# Designing a minibinder against a Gemmatimonadota helix-turn-helix regulator

The target was a helix-turn-helix transcriptional regulator from a Gemmatimonadota bacterium.

Target sequence: MKIRQTSRTGAILEELGHRVERLRLKKNQTIASLADDAGVGTATLQRMEAGEAVNLRTLIRVLRALNRLSDLDHIVPDIEVSPFEISGPRGTPRQRASKG

Starting binder: SGLSLEEIRALLLEVAAEISKEDPKFKARFERALRENPNAMEEMAEIAAENFEKYEVDLNDPIDLDNAMYDVLADYEAREAKRKAQ

The two are predicted to dock like this:
């Protein structure tokens, strides 16, 4: 399924759970094996794969165990500062928002 | 952590009651465990004590507590299934 800006949160959770399941099965792992690798309980992982709510800590642990931790770089990417933004009067990047 | 087994037992009862309001399948499983084994809550408290440390459960996070309760019940049921198969 393709996730879209109009997708409801529950549908997104179900799709992410299915993707976690597919990645686990591609690695030929049982739920018990992946849960152990991630340091989470088996029911917690079962619930995640079913689209139930988990916290961010659980997501991070499961992504790490799947060797997908770098995917987080796309969720909240770091902001790059260009050399042309450095050319202000002090020669330093902006560190605070302008008041106007 | 540092919770006694009695404190863990009381916590599990509170969390299970809250889950049972929203999840009838969990409620049926939990009540069956208590009905079939007079020691079920003590056994669940022991499992929870191990799980809280092993999984670094955040006792101040309701999501962690809910998932920990689901894990405790599942772990208890697995132990019961193994006991009955012997």
């Amino acid at each position: 399924m393709k996730i879209r800006q109009t997708s409801r949160t529950g549908a997104i959770l179900e799709e992410l759970g299915h993707r976690v399941e597919r990645l686990r099965l591609k690695k030929n792992q049982t739920i018990a094996s992946l849960a152990d690798d991630a340091g989470v309980g088996t029911a917690t992982l079962q619930r995640m794969e079913a689209g139930e709510a988990v916290n961010l800590r659980t997501l991070i642990r499961v992504l790490r165990a799947l060797n997908r931790l770098s995917d987080l770089d796309h969720i909240v990417p770091d902001i790059e500062v260009s050399p042309f933004e450095i050319s202000g009067p002090r020669g330093t990047p902006r560190q605070r928002a302008s008041k106007g | 952590s540092g919770l006694s087994l009695e404190e863990i037992r009381a916590l599990l009862l509170e969390v299970a009651a809250e889950i049972s309001k929203e999840d009838p399948k969990f409620k049926a499983r939990f009540e069956r465990a208590l009905r079939e084994n007079p020691n079920a809550m003590e056994e669940m408290a022991e499992i929870a004590a191990e799980n809280f440390e092993k999984y670094e459960v955040d006792l101040n996070d309701p999501i962690d507590l809910d998932n920990a309760m689901y894990d405790v019940l599942a772990d208890y049921e697995a132990r019961e299934a193994k006991r009955k198969a012997q």

All structures and binding outcomes here come from computation, and none was measured experimentally.

## Helix 4 and the preceding loop

The first variant changed binder asparagine 67 to alanine and alanine 74 to isoleucine, and it ranked far lower than the starting design. In helix 4, Asn67 had rested against target Thr44 and hydrogen-bonded to target Arg47, while Ala74 grazed target Ala43. No reliable complex emerged. Losing the amide or adding branched bulk could each have been responsible.

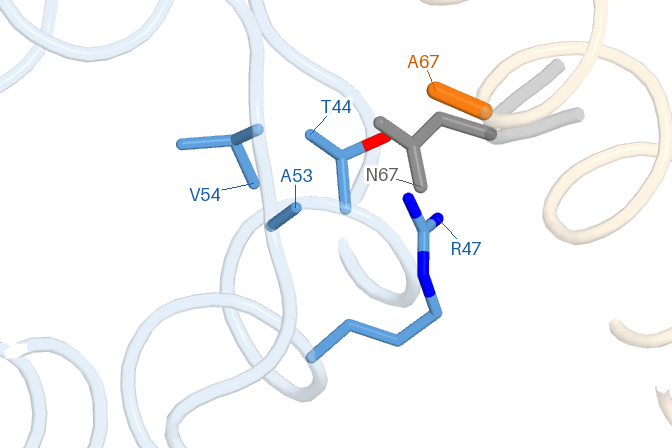
Asparagine 67 to alanine near target Thr44 and Arg47, with the old side chain gray, the new one orange and target residues blue. Only one of the repeated predictions is pictured each time, with dashes for its possible hydrogen bonds; a bond that most other predictions lack is treated as absent in the text.

Changing both aspartate 64 and aspartate 71 to glycine was predicted to destabilize the complex severely. Binder Asp64 had hydrogen-bonded to target Asn55 and formed a salt bridge with target Arg57. Binder Asp71 had nestled against target Gly41 and Ala43, hydrogen-bonding to the backbone of Ala43 and Thr44 and to the Thr44 side chain. The binding mode became uncertain, plausibly because glycine removed both carboxylates and may also have loosened helix 4.

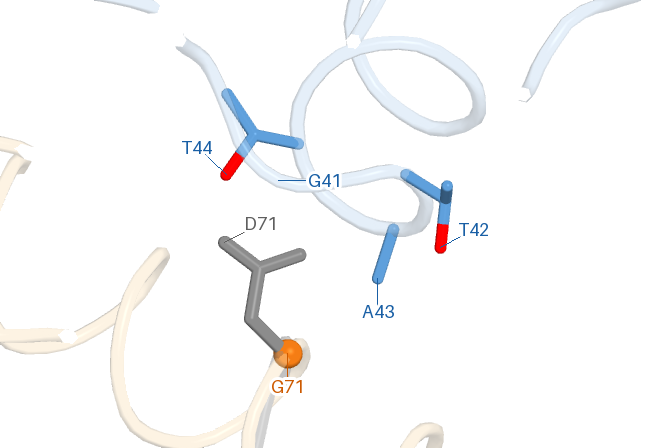
Aspartate 71 to glycine, overlaid on the earlier pose beside target Gly41 through Thr44.

With alanine 74 to phenylalanine alone, predicted affinity decreased sharply. The small methyl group had only brushed target Ala43, and the variant could not be placed with confidence. The ring may have been hard to accommodate, though the contacts did not establish why.

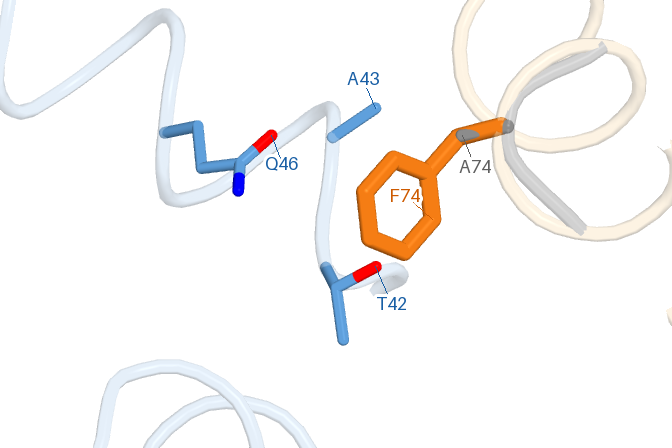
Alanine 74 to phenylalanine, overlaid on the earlier pose near target Thr42, Ala43 and Gln46.

Asparagine 67 to aspartate was predicted to be highly damaging, leaving no dependable pose. An acid might seem a natural partner for target Arg47. However, aspartate cannot donate hydrogen bonds as an amide does, and its charge may have been costly against target Thr44.

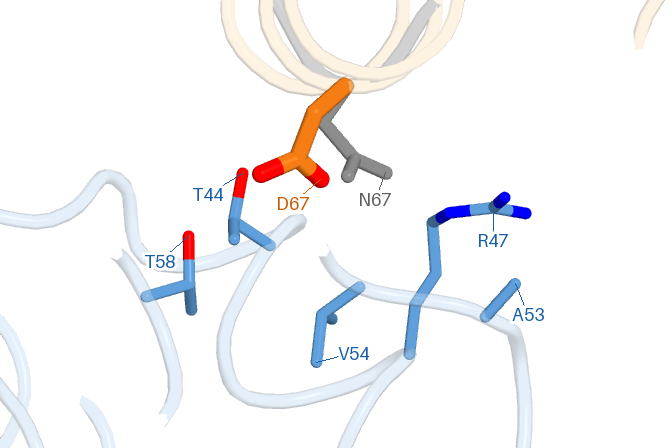
Asparagine 67 to aspartate, overlaid on the earlier pose near target Thr44, Arg47 and Ala53.

Glutamate 56 to arginine, in the loop before helix 4, also ranked far below the incumbent, which was still the starting design. Binder Glu56 had formed a salt bridge with target Arg61 and used its backbone to hydrogen-bond to target Arg57. Reversing the charge beside these arginines probably turned attraction into repulsion, and the docking became unreliable.

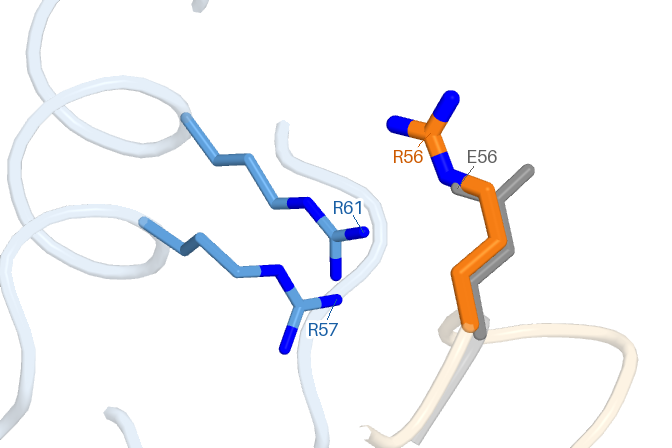
Glutamate 56 to arginine beside target Arg57 and Arg61.

Replacing tyrosine 70 with glutamate greatly decreased predicted affinity. The binder's ring had lain against target Arg47, and without it no convincing complex was modelled. This suggested that the arginine was better served by a broad aromatic surface than by an opposite charge.

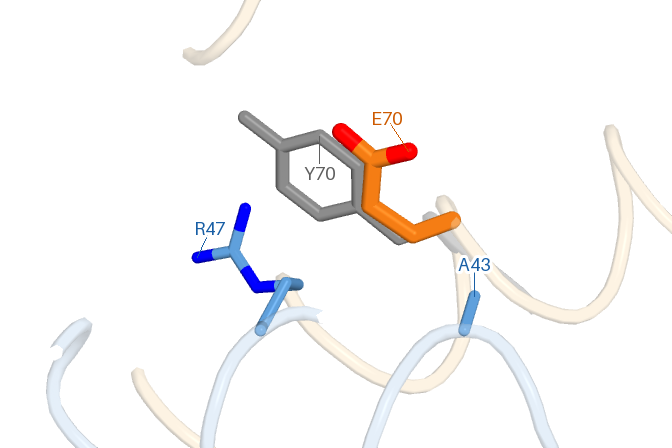
Tyrosine 70 to glutamate near target Ala43 and Arg47.

Aspartate 71 to leucine was predicted to be strongly destabilizing, with no trustworthy placement. Leucine has a similar branched shape but cannot accept hydrogen bonds from target Ala43 and Thr44. The aspartate probably capped exposed backbone NH groups at the start of that target helix.

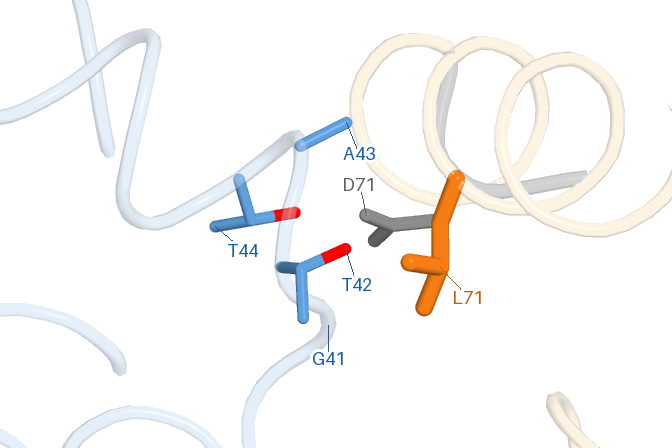
Aspartate 71 to leucine, overlaid on the earlier pose beside target Gly41 through Thr44.

The variant combining alanine 74 to valine with aspartate 75 to histidine ranked lower. Binder Val74 skimmed target Thr42 as well as Ala43, while position 75 had no persistent target contact before or after. These contacts did not explain the decline, though valine's poor fit to helices may have contributed.

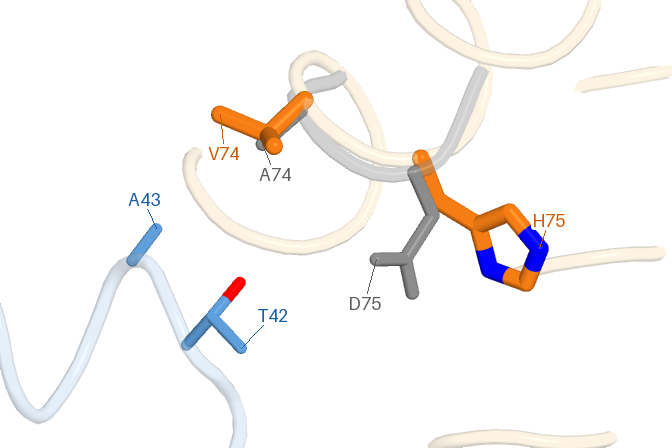
Alanine 74 to valine and aspartate 75 to histidine, with target Thr42 and Ala43.

## Around target Arg57 and Arg61

Tyrosine 55 to phenylalanine, together with aspartate 64 to glutamate, was predicted to be very damaging. Binder Tyr55, in helix 3, had covered the target's Gly39, Val40 and Gly41 loop, with its own backbone hydrogen-bonded to target Arg61. Both replacements were conservative, yet the pose became uncertain. Either the missing hydroxyl or a longer acid beside target Asn55 and Arg57 could have upset the fit.

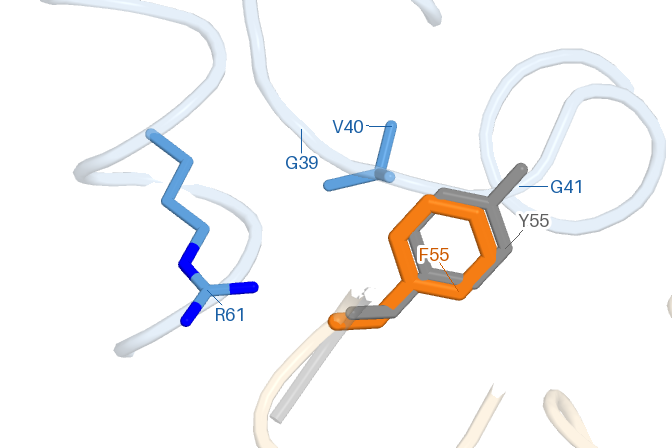
Tyrosine 55 to phenylalanine beside target Gly39, Val40, Gly41 and Arg61.

Predicted affinity decreased steeply with aspartate 58 to leucine. This binder loop residue had only a glancing contact with target Arg57, too little to explain why no credible complex remained. It may have helped shape the loop or supplied useful negative charge.

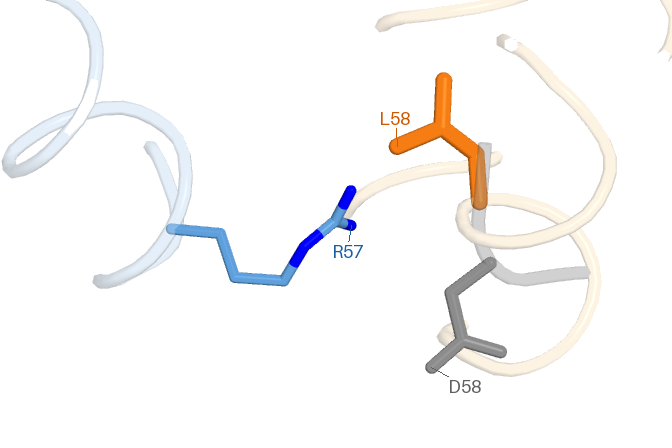
Aspartate 58 to leucine, overlaid on the earlier pose near target Arg57.

Glutamate 56 to proline with aspartate 61 to glutamate ranked much lower. Proline removed the acid that paired with target Arg61 and restricted the backbone, while glutamate lengthened the binder side chain that had hydrogen-bonded to target Asn55. Either could account for the unresolved binding mode.

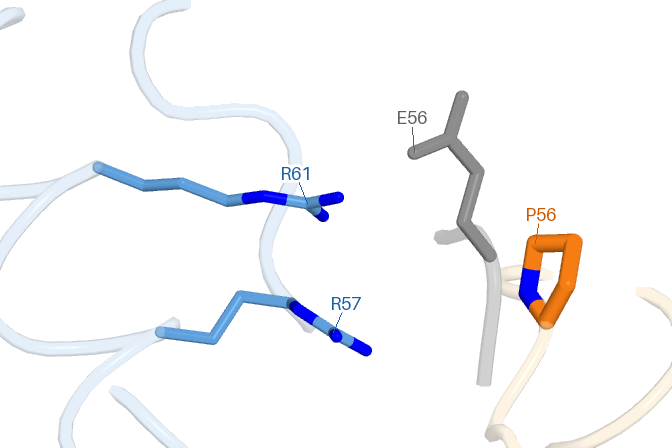
Glutamate 56 to proline beside target Arg57 and Arg61.

## The face of target Thr42 to Arg47

Alanine 74 to histidine was predicted to be advantageous, and this variant became the incumbent. Where alanine had just reached target Ala43, histidine settled against both Thr42 and Ala43. Given the results with phenylalanine and the variants containing valine or isoleucine, added bulk was an insufficient explanation. A compact, polar ring may have suited this edge of the interface.

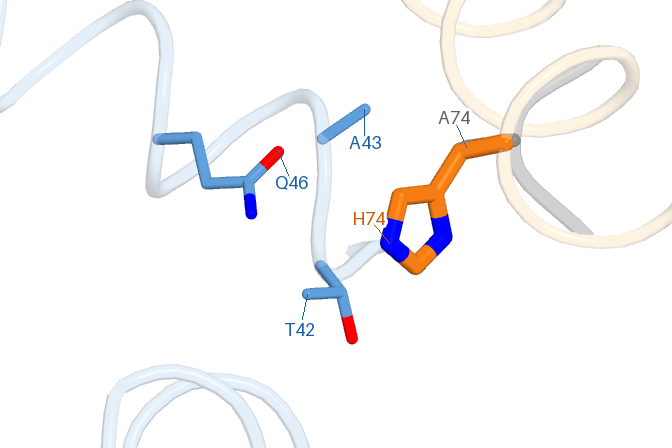
Alanine 74 to histidine near target Thr42, Ala43 and Gln46.

On that background, glutamate 50 to arginine plus tyrosine 70 to phenylalanine increased predicted affinity, and both were carried forward. Binder Phe70 kept the ring contact with target Arg47, suggesting that the hydroxyl was dispensable. Position 50, in helix 3, had no lasting target contact in either form. The contacts did not explain the gain, and neither replacement could be credited alone.

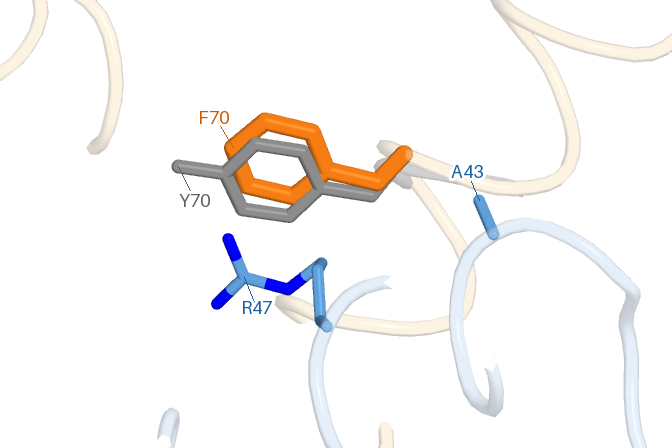
Tyrosine 70 to phenylalanine near target Ala43 and Arg47.

## The binder's helix 3, loop and helix 4

Lysine 54 to leucine with glutamate 56 to asparagine was predicted to destabilize the complex greatly relative to the incumbent. Binder Lys54, in helix 3, had lightly touched target Asp36, and neutral asparagine could not preserve the salt bridge to target Arg61. The unreliable pose matched earlier losses of Glu56, although removing the lysine may also have mattered.

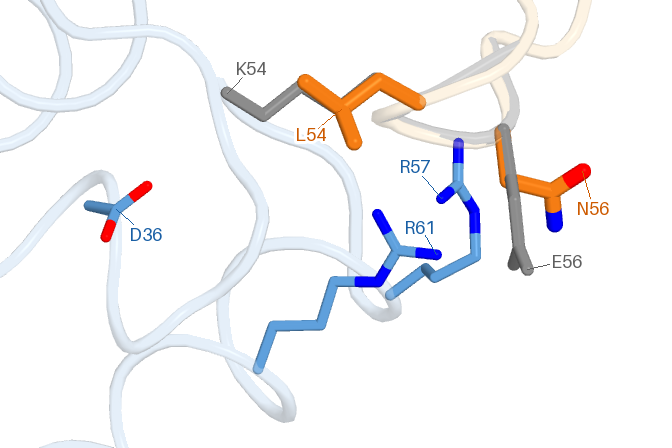
Glutamate 56 to asparagine and lysine 54 to leucine, overlaid on the earlier pose near target Asp36, Arg57 and Arg61.

Aspartate 66 to valine ranked higher and gave a new incumbent. The aspartate, in helix 4, had made no stable target contact, whereas valine brushed target Arg47. So light a contact explained little, but removing an unpartnered charge or adding nonpolar surface near binder Phe70 may have helped.

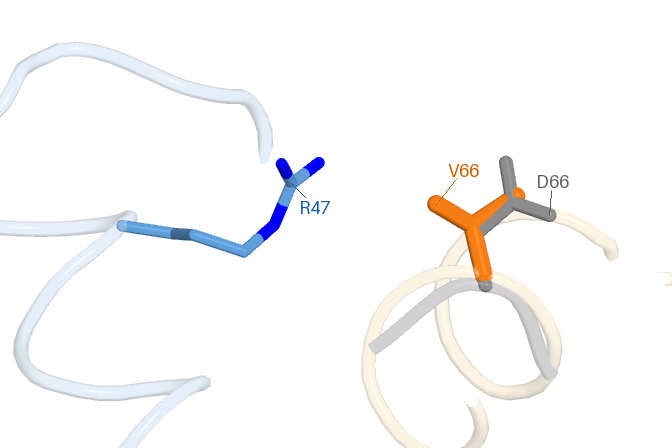
Aspartate 66 to valine near target Arg47.

Glutamate 56 to lysine with asparagine 67 to glutamine sharply decreased predicted affinity. In the incumbent, binder Asn67 hydrogen-bonded to the backbone of target Ala53 in addition to contacting Thr44 and Arg47. Glutamine may have been too long for that arrangement, while lysine put a positive charge beside target Arg61. No well-defined complex emerged, and the two effects could not be separated.

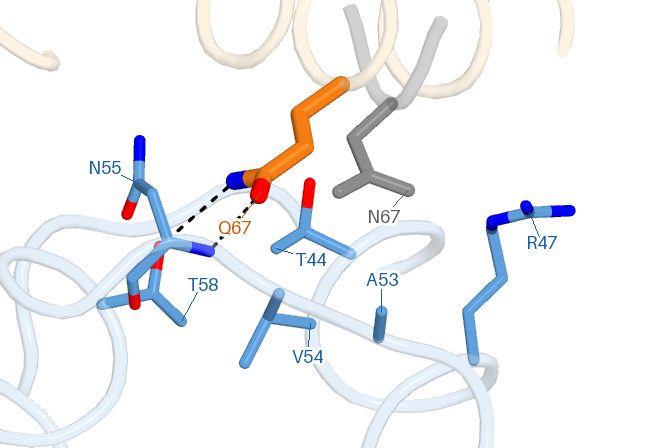
Asparagine 67 to glutamine near target Thr44, Arg47 and Ala53.

## What the predictions favor

The best design carried glutamate 50 to arginine, aspartate 66 to valine, tyrosine 70 to phenylalanine and alanine 74 to histidine. It ranked far higher than the start, with a confidently predicted interface.

Final binder: SGLSLEEIRALLLEVAAEISKEDPKFKARFERALRENPNAMEEMAEIAARNFEKYEVDLNDPIDLVNAMFDVLHDYEAREAKRKAQ

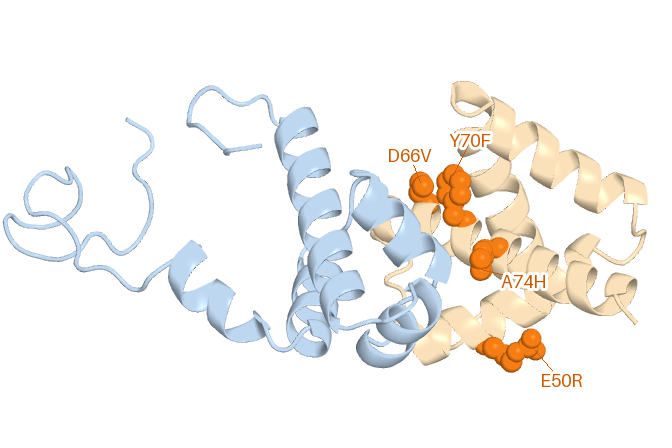
The final complex, with the target pale blue, the binder pale orange and side chains that differ from the start as orange spheres.

The predictions favored keeping the binder's polar core: Asp71 at the backbone of target Thr42 to Thr44, Asn67 between target Arg47 and Ala53, and Glu56 paired with target Arg61. They also supported an aromatic ring at binder position 70 against target Arg47, and retaining binder Asp58.

Binder Tyr55 covered target Gly39 to Gly41, and the short acids at binder positions 61 and 64 engaged target Asn55, with Asp64 also reaching Arg57. These were changed only in pairs, so their individual importance remained uncertain. Binder Ile63, which supplied nonpolar contact with target Val54, was never varied.

The gains that could be isolated lay at the margins, with histidine at binder position 74 and valine at 66. The predictions argued against a positive charge at binder position 56, acids at 67 or 70, leucine at 58 or 71, and phenylalanine at 74.